Editing a nanobody against a Chloroflexota thioredoxin

The nanobody covered the surface around the active-site cysteines of a Chloroflexota thioredoxin: an exposed tryptophan, a nearby aspartate, and a largely nonpolar stretch of loops and helix. Every structure here was computed, and each change in binding reflects how a prediction model scored the interface, with nothing measured.

Target sequence: MVAELNHISDDTFEAQVIEAEQPVLVDFGADWCHPCRQLDPIVSELADELHGKVKVAKFNIDTNMKTPVRYGVMGVPTLILFINGEDRERVIGYQSKKRILAQLEPHLKQS

Starting nanobody: QVQLVESGGGLVQAGGSLRLSCAASGFIESINHAYWYRQAPGKEREWVAAIDLRDGSTRYADSVKGRFTISRDNAKNTVYLQMNSLKPEDTAVYYCNVLQQLSENMFRFYWGQGTQVTVSA

Predicted starting complex, target first:
Amino acid sequence: MVAELNHISDDTFEAQVIEAEQPVLVDFGADWCHPCRQLDPIVSELADELHGKVKVAKFNIDTNMKTPVRYGVMGVPTLILFINGEDRERVIGYQSKKRILAQLEPHLKQS
Amino acid sequence: QVQLVESGGGLVQAGGSLRLSCAASGFIESINHAYWYRQAPGKEREWVAAIDLRDGSTRYADSVKGRFTISRDNAKNTVYLQMNSLKPEDTAVYYCNVLQQLSENMFRFYWGQGTQVTVSA
Repeated sequence: MVAELNHISDDTFEAQVIEAEQPVLVDFGADWCHPCRQLDPIVSELADELHGKVKVAKFNIDTNMKTPVRYGVMGVPTLILFINGEDRERVIGYQSKKRILAQLEPHLKQS
Repeated sequence: QVQLVESGGGLVQAGGSLRLSCAASGFIESINHAYWYRQAPGKEREWVAAIDLRDGSTRYADSVKGRFTISRDNAKNTVYLQMNSLKPEDTAVYYCNVLQQLSENMFRFYWGQGTQVTVSA
């Protein structure tokens, strides 16, 4: 079963990511971004596998560039793991689920 | 590797018009999307207009619809913002932003340094 992902924007980022009690993995992308669409099924699988440990959310940078500028997002797709409101890890560009998990897992042992 | 230079800003009275230009240079292949943003004093950067350079489709923030027009000249590698019926609320530094497809796996963002638009009452 593929869970529906929460969509966040510049207006909701503080409440849904910075103030979140659990880690949040934010998928920065855009509707027109082909590699972002290729990453979508992988992000959905991550949301299922990390359910209860990490909140996974999508951020559409199209018309919402305040947050990308604030966090130095220089391209899409970019995944950023936020823990206690701090950006702790990022995965830049399309990557396999295995490589994404390898980058994220060291940060999740202390959640 | 992409350089963007905005120009065409200045001082204009309310009701007036300006045309902004964003000229791209450097390695400019595969630039597919262009945007105008603006940042007023004490505020954060906000989106104004967008153009898909592949098909020419355009989009506008509600606050500028009917007054501003984004366009392109592919031969000059330049994107324009025609601003009509200007209001004091349009006062801001205007930034050009483009997105380049670097690979099958990634798009990269580029920003210009901005051009000041000041609209007096």

Numbering runs sequentially along each chain, without an antibody scheme. At the start, the binder's CDR3 made backbone hydrogen bonds from N105, F107 and F109 to target Y94, V76 and M74, respectively. Binder H33, Y35 and L99 gathered around target W32, while binder Y35 and R59 reached target D62. All edits below are to the binder.

The first candidate, R108K, left predicted binding about the same. Arginine had rested against target M74, whereas lysine only grazed M74 and G75. That contact seemed to matter little, and the starting design stayed in place.

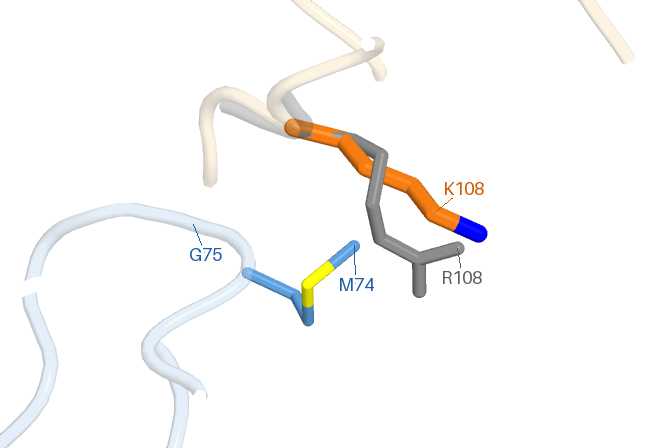
R108K beside target M74 and G75, with the old side chain gray, the new one orange and target residues blue. Here and below, any dashes link polar atoms that lie close in one sampled model; the text follows the consensus of the predictions, so the two can differ.

E104S/F109Y came out far behind in the prediction. Binder E104 had only brushed target P35 and Q38, but F109 had nestled among target I61, M65 and V73 through V76. The variant could not be placed reliably on the target, so it offered no new contacts to compare.

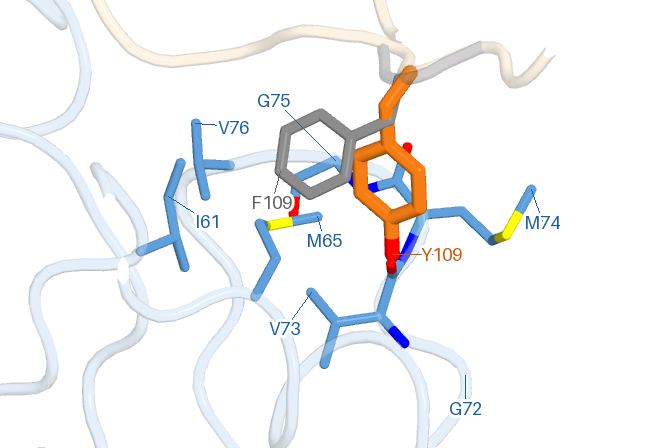
F109Y laid onto the earlier design's pose, among target I61, M65 and G72 through V76.

With Y35W/R59F, the modelled interaction became much weaker, and no dependable pose emerged. Binder Y35 had hydrogen-bonded to target W32 and D62, and R59 had formed a salt bridge with D62. Removing both hydroxyl and charge probably left that aspartate poorly partnered, though the edits could not be judged separately.

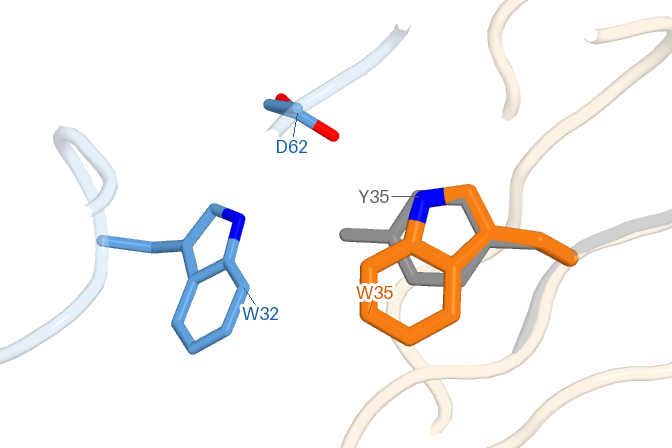
Y35W laid onto the earlier design's pose, near target W32 and D62.

F109Y alone was far inferior by the score, again without a trustworthy pose. Tyrosine adds only a hydroxyl to phenylalanine, which suggested that the nonpolar pocket around target I61, M65 and V76 lacked room or a partner for it. This edit was enough to account for the earlier result with E104S/F109Y.

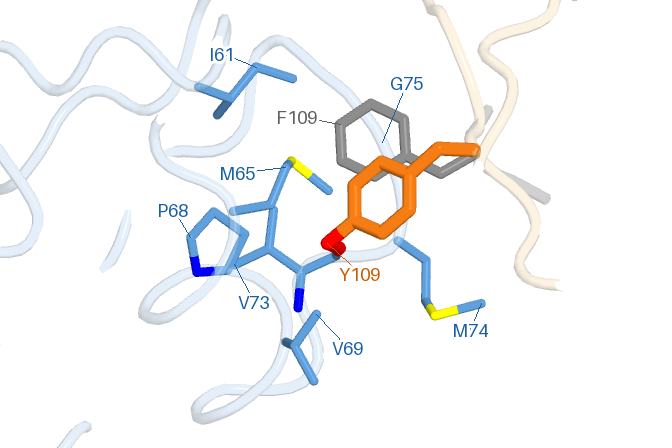
F109Y with target I61, M65, P68, V69, V73, M74 and G75.

N32R/L99A/N105D came out ahead in the prediction and became the best design so far. Binder position 32 had no steady contact before or after, A99 still touched target W32, and D105 kept the packing and backbone hydrogen bond with target Y94. Binder Y37 gained a hydrogen bond to the backbone of target D62, while F109 lost target V73. These small shifts did not clearly explain the gain, and all three edits were carried forward together.

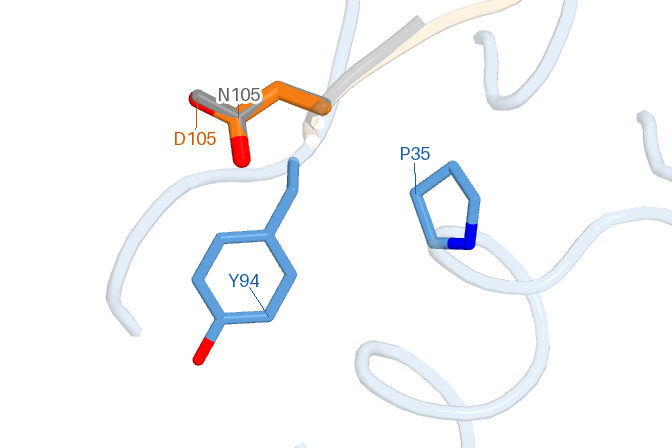
N105D beside target P35 and Y94.

Predicted binding was much weaker with D105P/F107I/R108L. Proline kept the backbone bond to target Y94 but no longer packed against it. Isoleucine retained phenylalanine's contacts with target W32, C33, P35 and V76, and position 108 stayed peripheral. Binder Y37 lost its bond to target D62. A stiffer loop or the loss of the aromatic ring may have been responsible.

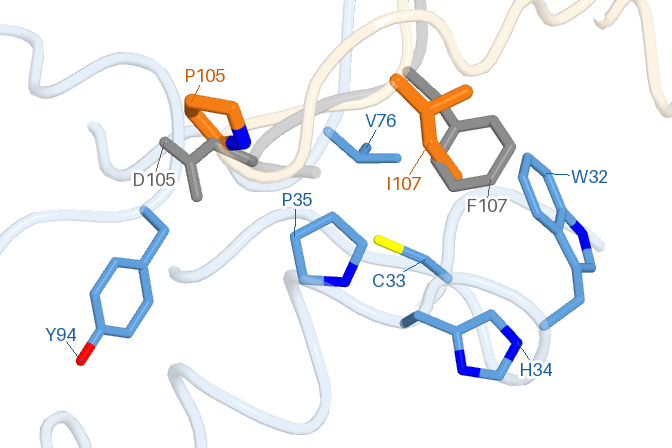
F107I and D105P with target W32, C33, H34, P35, V76 and Y94.

H33L/R59K/A99W also fell far behind in the prediction. Leucine hardly reached target W32, where histidine had packed, and lysine did not maintain arginine's salt bridge to target D62. Tryptophan at 99 contacted target I61 and V76 instead of W32, while binder F109 lost V76 and W111 lost target V69. The large ring may have crowded its neighbours.

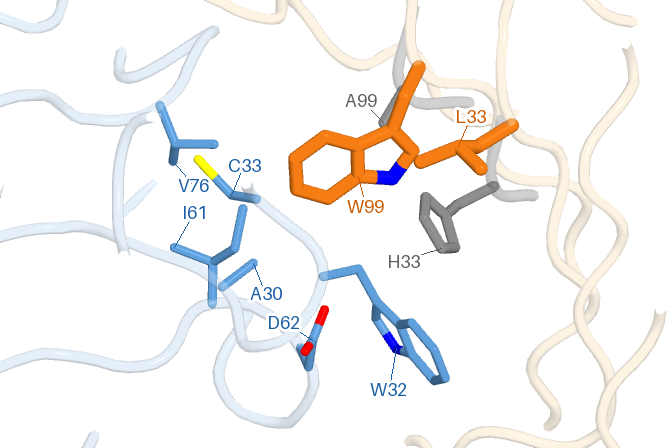
A99W and H33L with target A30, W32, C33, I61, D62 and V76.

H33R made the modelled interaction stronger and joined the best design so far. Arginine preserved the packing on target W32 and added a salt bridge to target D62, as suits a long side chain with a charged tip. Binder R32 now packed on W32 and hydrogen-bonded to its backbone, and binder E44 paired with target R70. These gains apparently outweighed some lost framework contacts, including binder W47 with target T63.

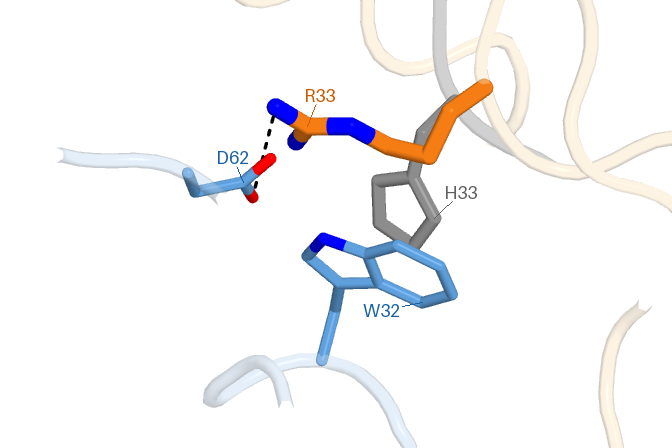
H33R beside target W32 and D62.

Y35F was inferior by the score. Tyrosine had hydrogen-bonded to target D62 and packed on target M65, while phenylalanine lay against target W32 instead. Binder R32 lost its hold on W32, and R33 lost its salt bridge to D62. Since only a hydroxyl was removed, that group probably helped organize the surrounding contacts.

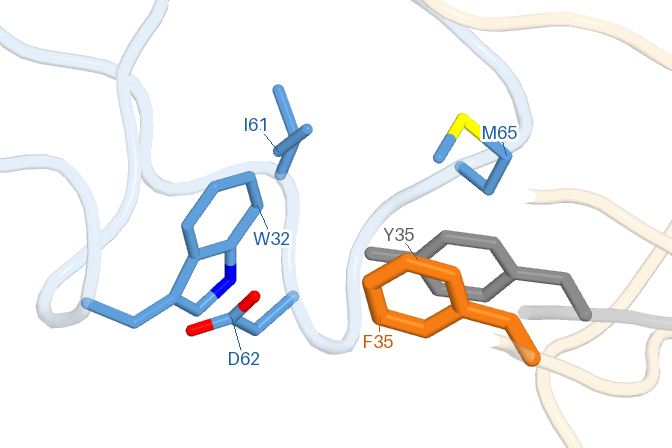
Y35F with target W32, I61, D62 and M65.

R33K/E104W was superior by the score, and both edits entered the best design so far. Lysine kept arginine's packing on target W32 and its salt bridge to D62. Glutamate at 104 had merely skimmed target P35 and Q38, whereas tryptophan packed on target Y94, and binder M106 added contacts with target G75 and G93. The new aromatic pairing was a plausible source of the gain, but neither edit was tested alone.

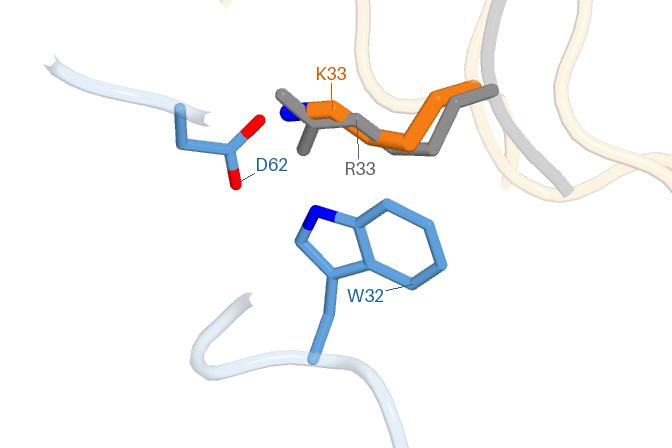
R33K beside target W32 and D62.

For R32Y/D105S/R108K, predicted binding was much weaker. Tyrosine lost both of arginine's interactions with target W32, and binder K33 lost its bridge to target D62. Serine preserved the contacts with target Y94, and position 108 still only grazed the target. R108K had been neutral earlier, so the other two edits were likelier causes.

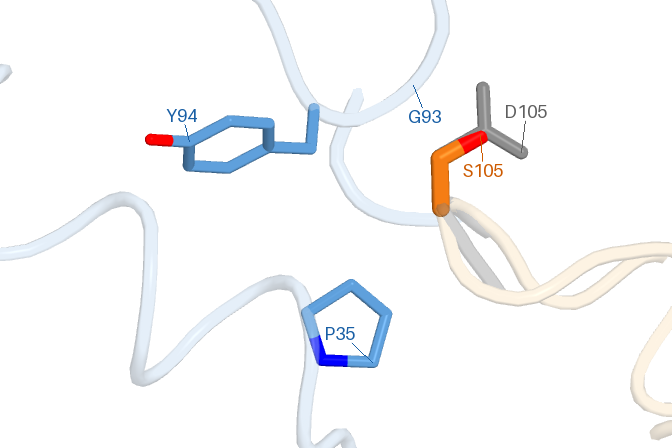
D105S with target P35, G93 and Y94.

Q101M/R108N finished about level in the prediction and was not kept. Methionine packed on target P35, which glutamine had scarcely reached, while asparagine stayed as loosely associated with target M74 and G75 as arginine had been. The added contact brought no evident benefit.

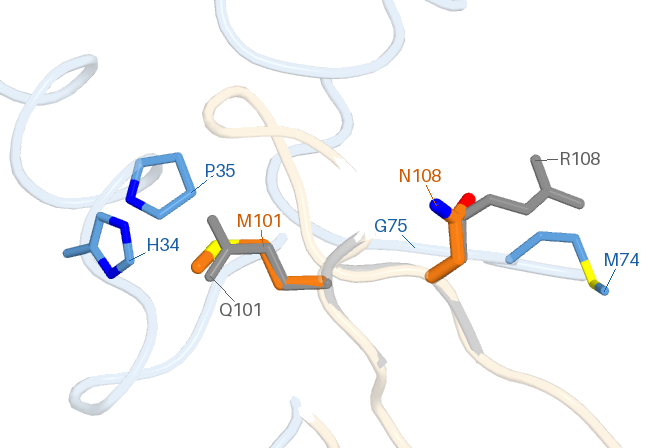
R108N and Q101M with target H34, P35, M74 and G75.

The modelled interaction weakened sharply with D105A/M106F/F109L. Alanine kept the contacts with target Y94, and phenylalanine at 106 added target V76 to methionine's G75, I92 and G93. Leucine at 109 held the backbone bond to target M74 but traded V76 for I61 and M65. Binder K33 lost its salt bridge to target D62. The reshaped loop may have shifted the whole binder, although no single edit could be blamed.

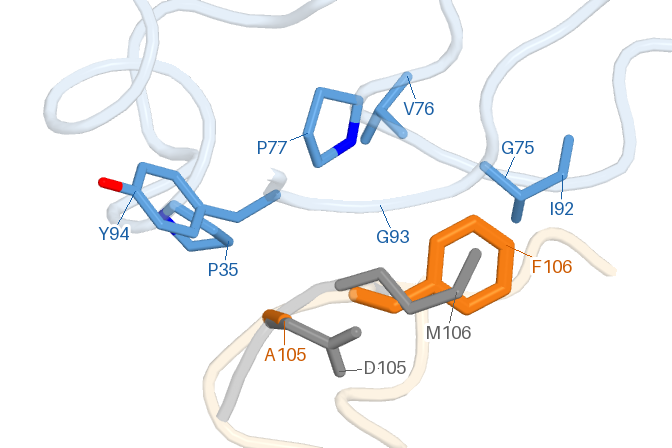
M106F and D105A with target P35, G75, V76, P77, I92, G93 and Y94.

Y35N/A99Y/D105E was far inferior by the score. Asparagine lost tyrosine's contacts with target D62 and M65. The new Y99 still touched target W32 and hydrogen-bonded to D62, and E105 kept the contacts with target Y94. However, binder K33 lost its salt bridge, and binder E44 came near the like-charged target D11. New bonds to D62, from Y99 and also binder Y37, apparently could not replace the earlier arrangement.

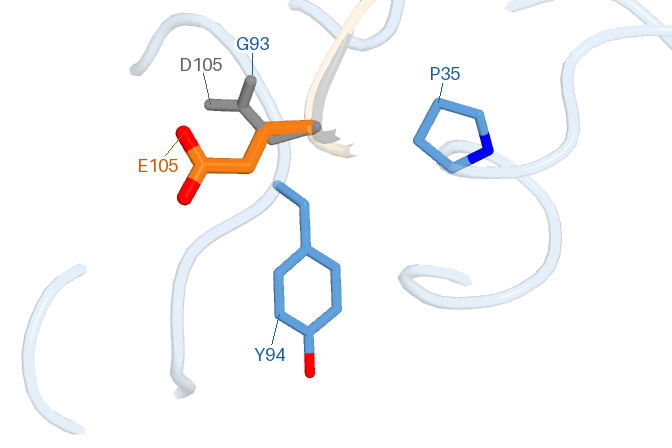
D105E with target P35, G93 and Y94.

F109P came out far behind in the prediction, with no reliable pose. Phenylalanine had packed on target M74, G75 and V76 and made a backbone hydrogen bond with M74. Proline lacks both the aromatic ring and a backbone NH, so it probably disrupted the packing and the backbone pairing together.

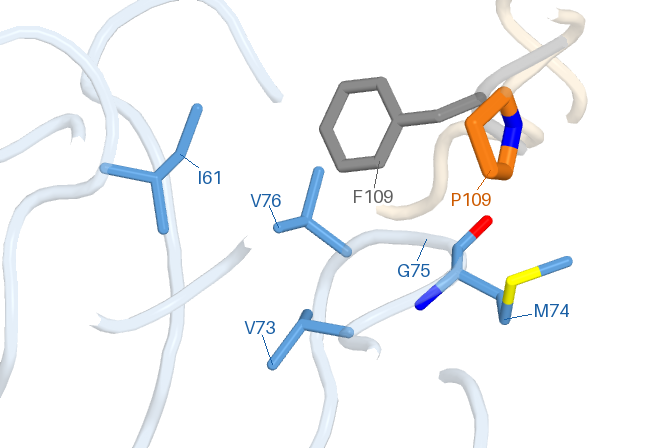
F109P laid onto the earlier design's pose, near target I61 and V73 through V76.

R32L/K33I made predicted binding much weaker. Leucine had no steady contact where arginine had gripped target W32. Isoleucine still packed on W32 but could not form a salt bridge to target D62, and binder R59 lost its bond to the D62 backbone. Nonpolar packing alone seemed insufficient here.

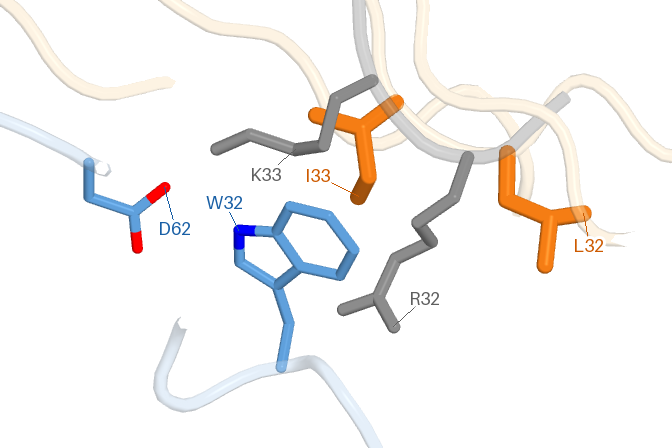
K33I and R32L beside target W32 and D62.

The best design overall was the candidate produced by R33K/E104W, which carried N32R/H33K/L99A/E104W/N105D relative to the start. It came out far ahead of the starting nanobody in the prediction, with a confidently modelled interface.

Final nanobody: QVQLVESGGGLVQAGGSLRLSCAASGFIESIRKAYWYRQAPGKEREWVAAIDLRDGSTRYADSVKGRFTISRDNAKNTVYLQMNSLKPEDTAVYYCNVAQQLSWDMFRFYWGQGTQVTVSA

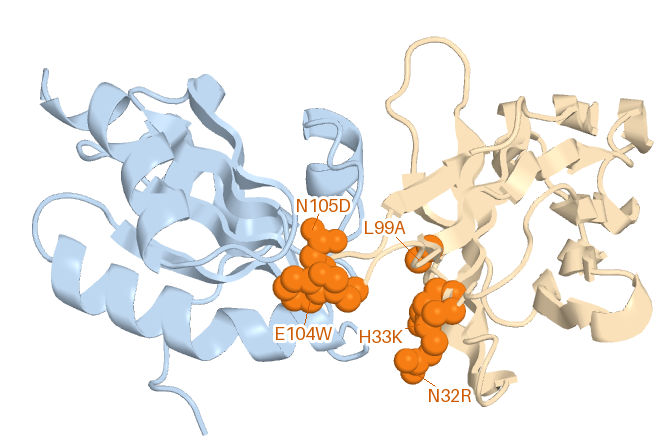
The whole final complex, with the target pale blue, the binder pale orange and side chains that differ from the start as orange spheres.

Around target W32 and D62, the predictions favored side chains that combined packing with polar bonds: arginine at binder 32, lysine or arginine at 33, and tyrosine with its hydroxyl at 35. Candidates that put nonpolar residues at 32 or 33, replaced R59, or placed a large aromatic at 99 all fell behind, although always with other edits present.

Along the target's nonpolar loops, the predictions favored a CDR3 that kept backbone bonds from 105, 107 and 109 to target Y94, V76 and M74. The best design packed W104 and D105 on target Y94, M106 on I92 and G93, and F107 on W32, C33 and P35, with framework residues covering target M65 and V69. Position 108 appeared tolerant of polar replacements. The clearest things to avoid, each shown by a single edit, were removing the hydroxyl of binder Y35 and replacing F109 with tyrosine or proline.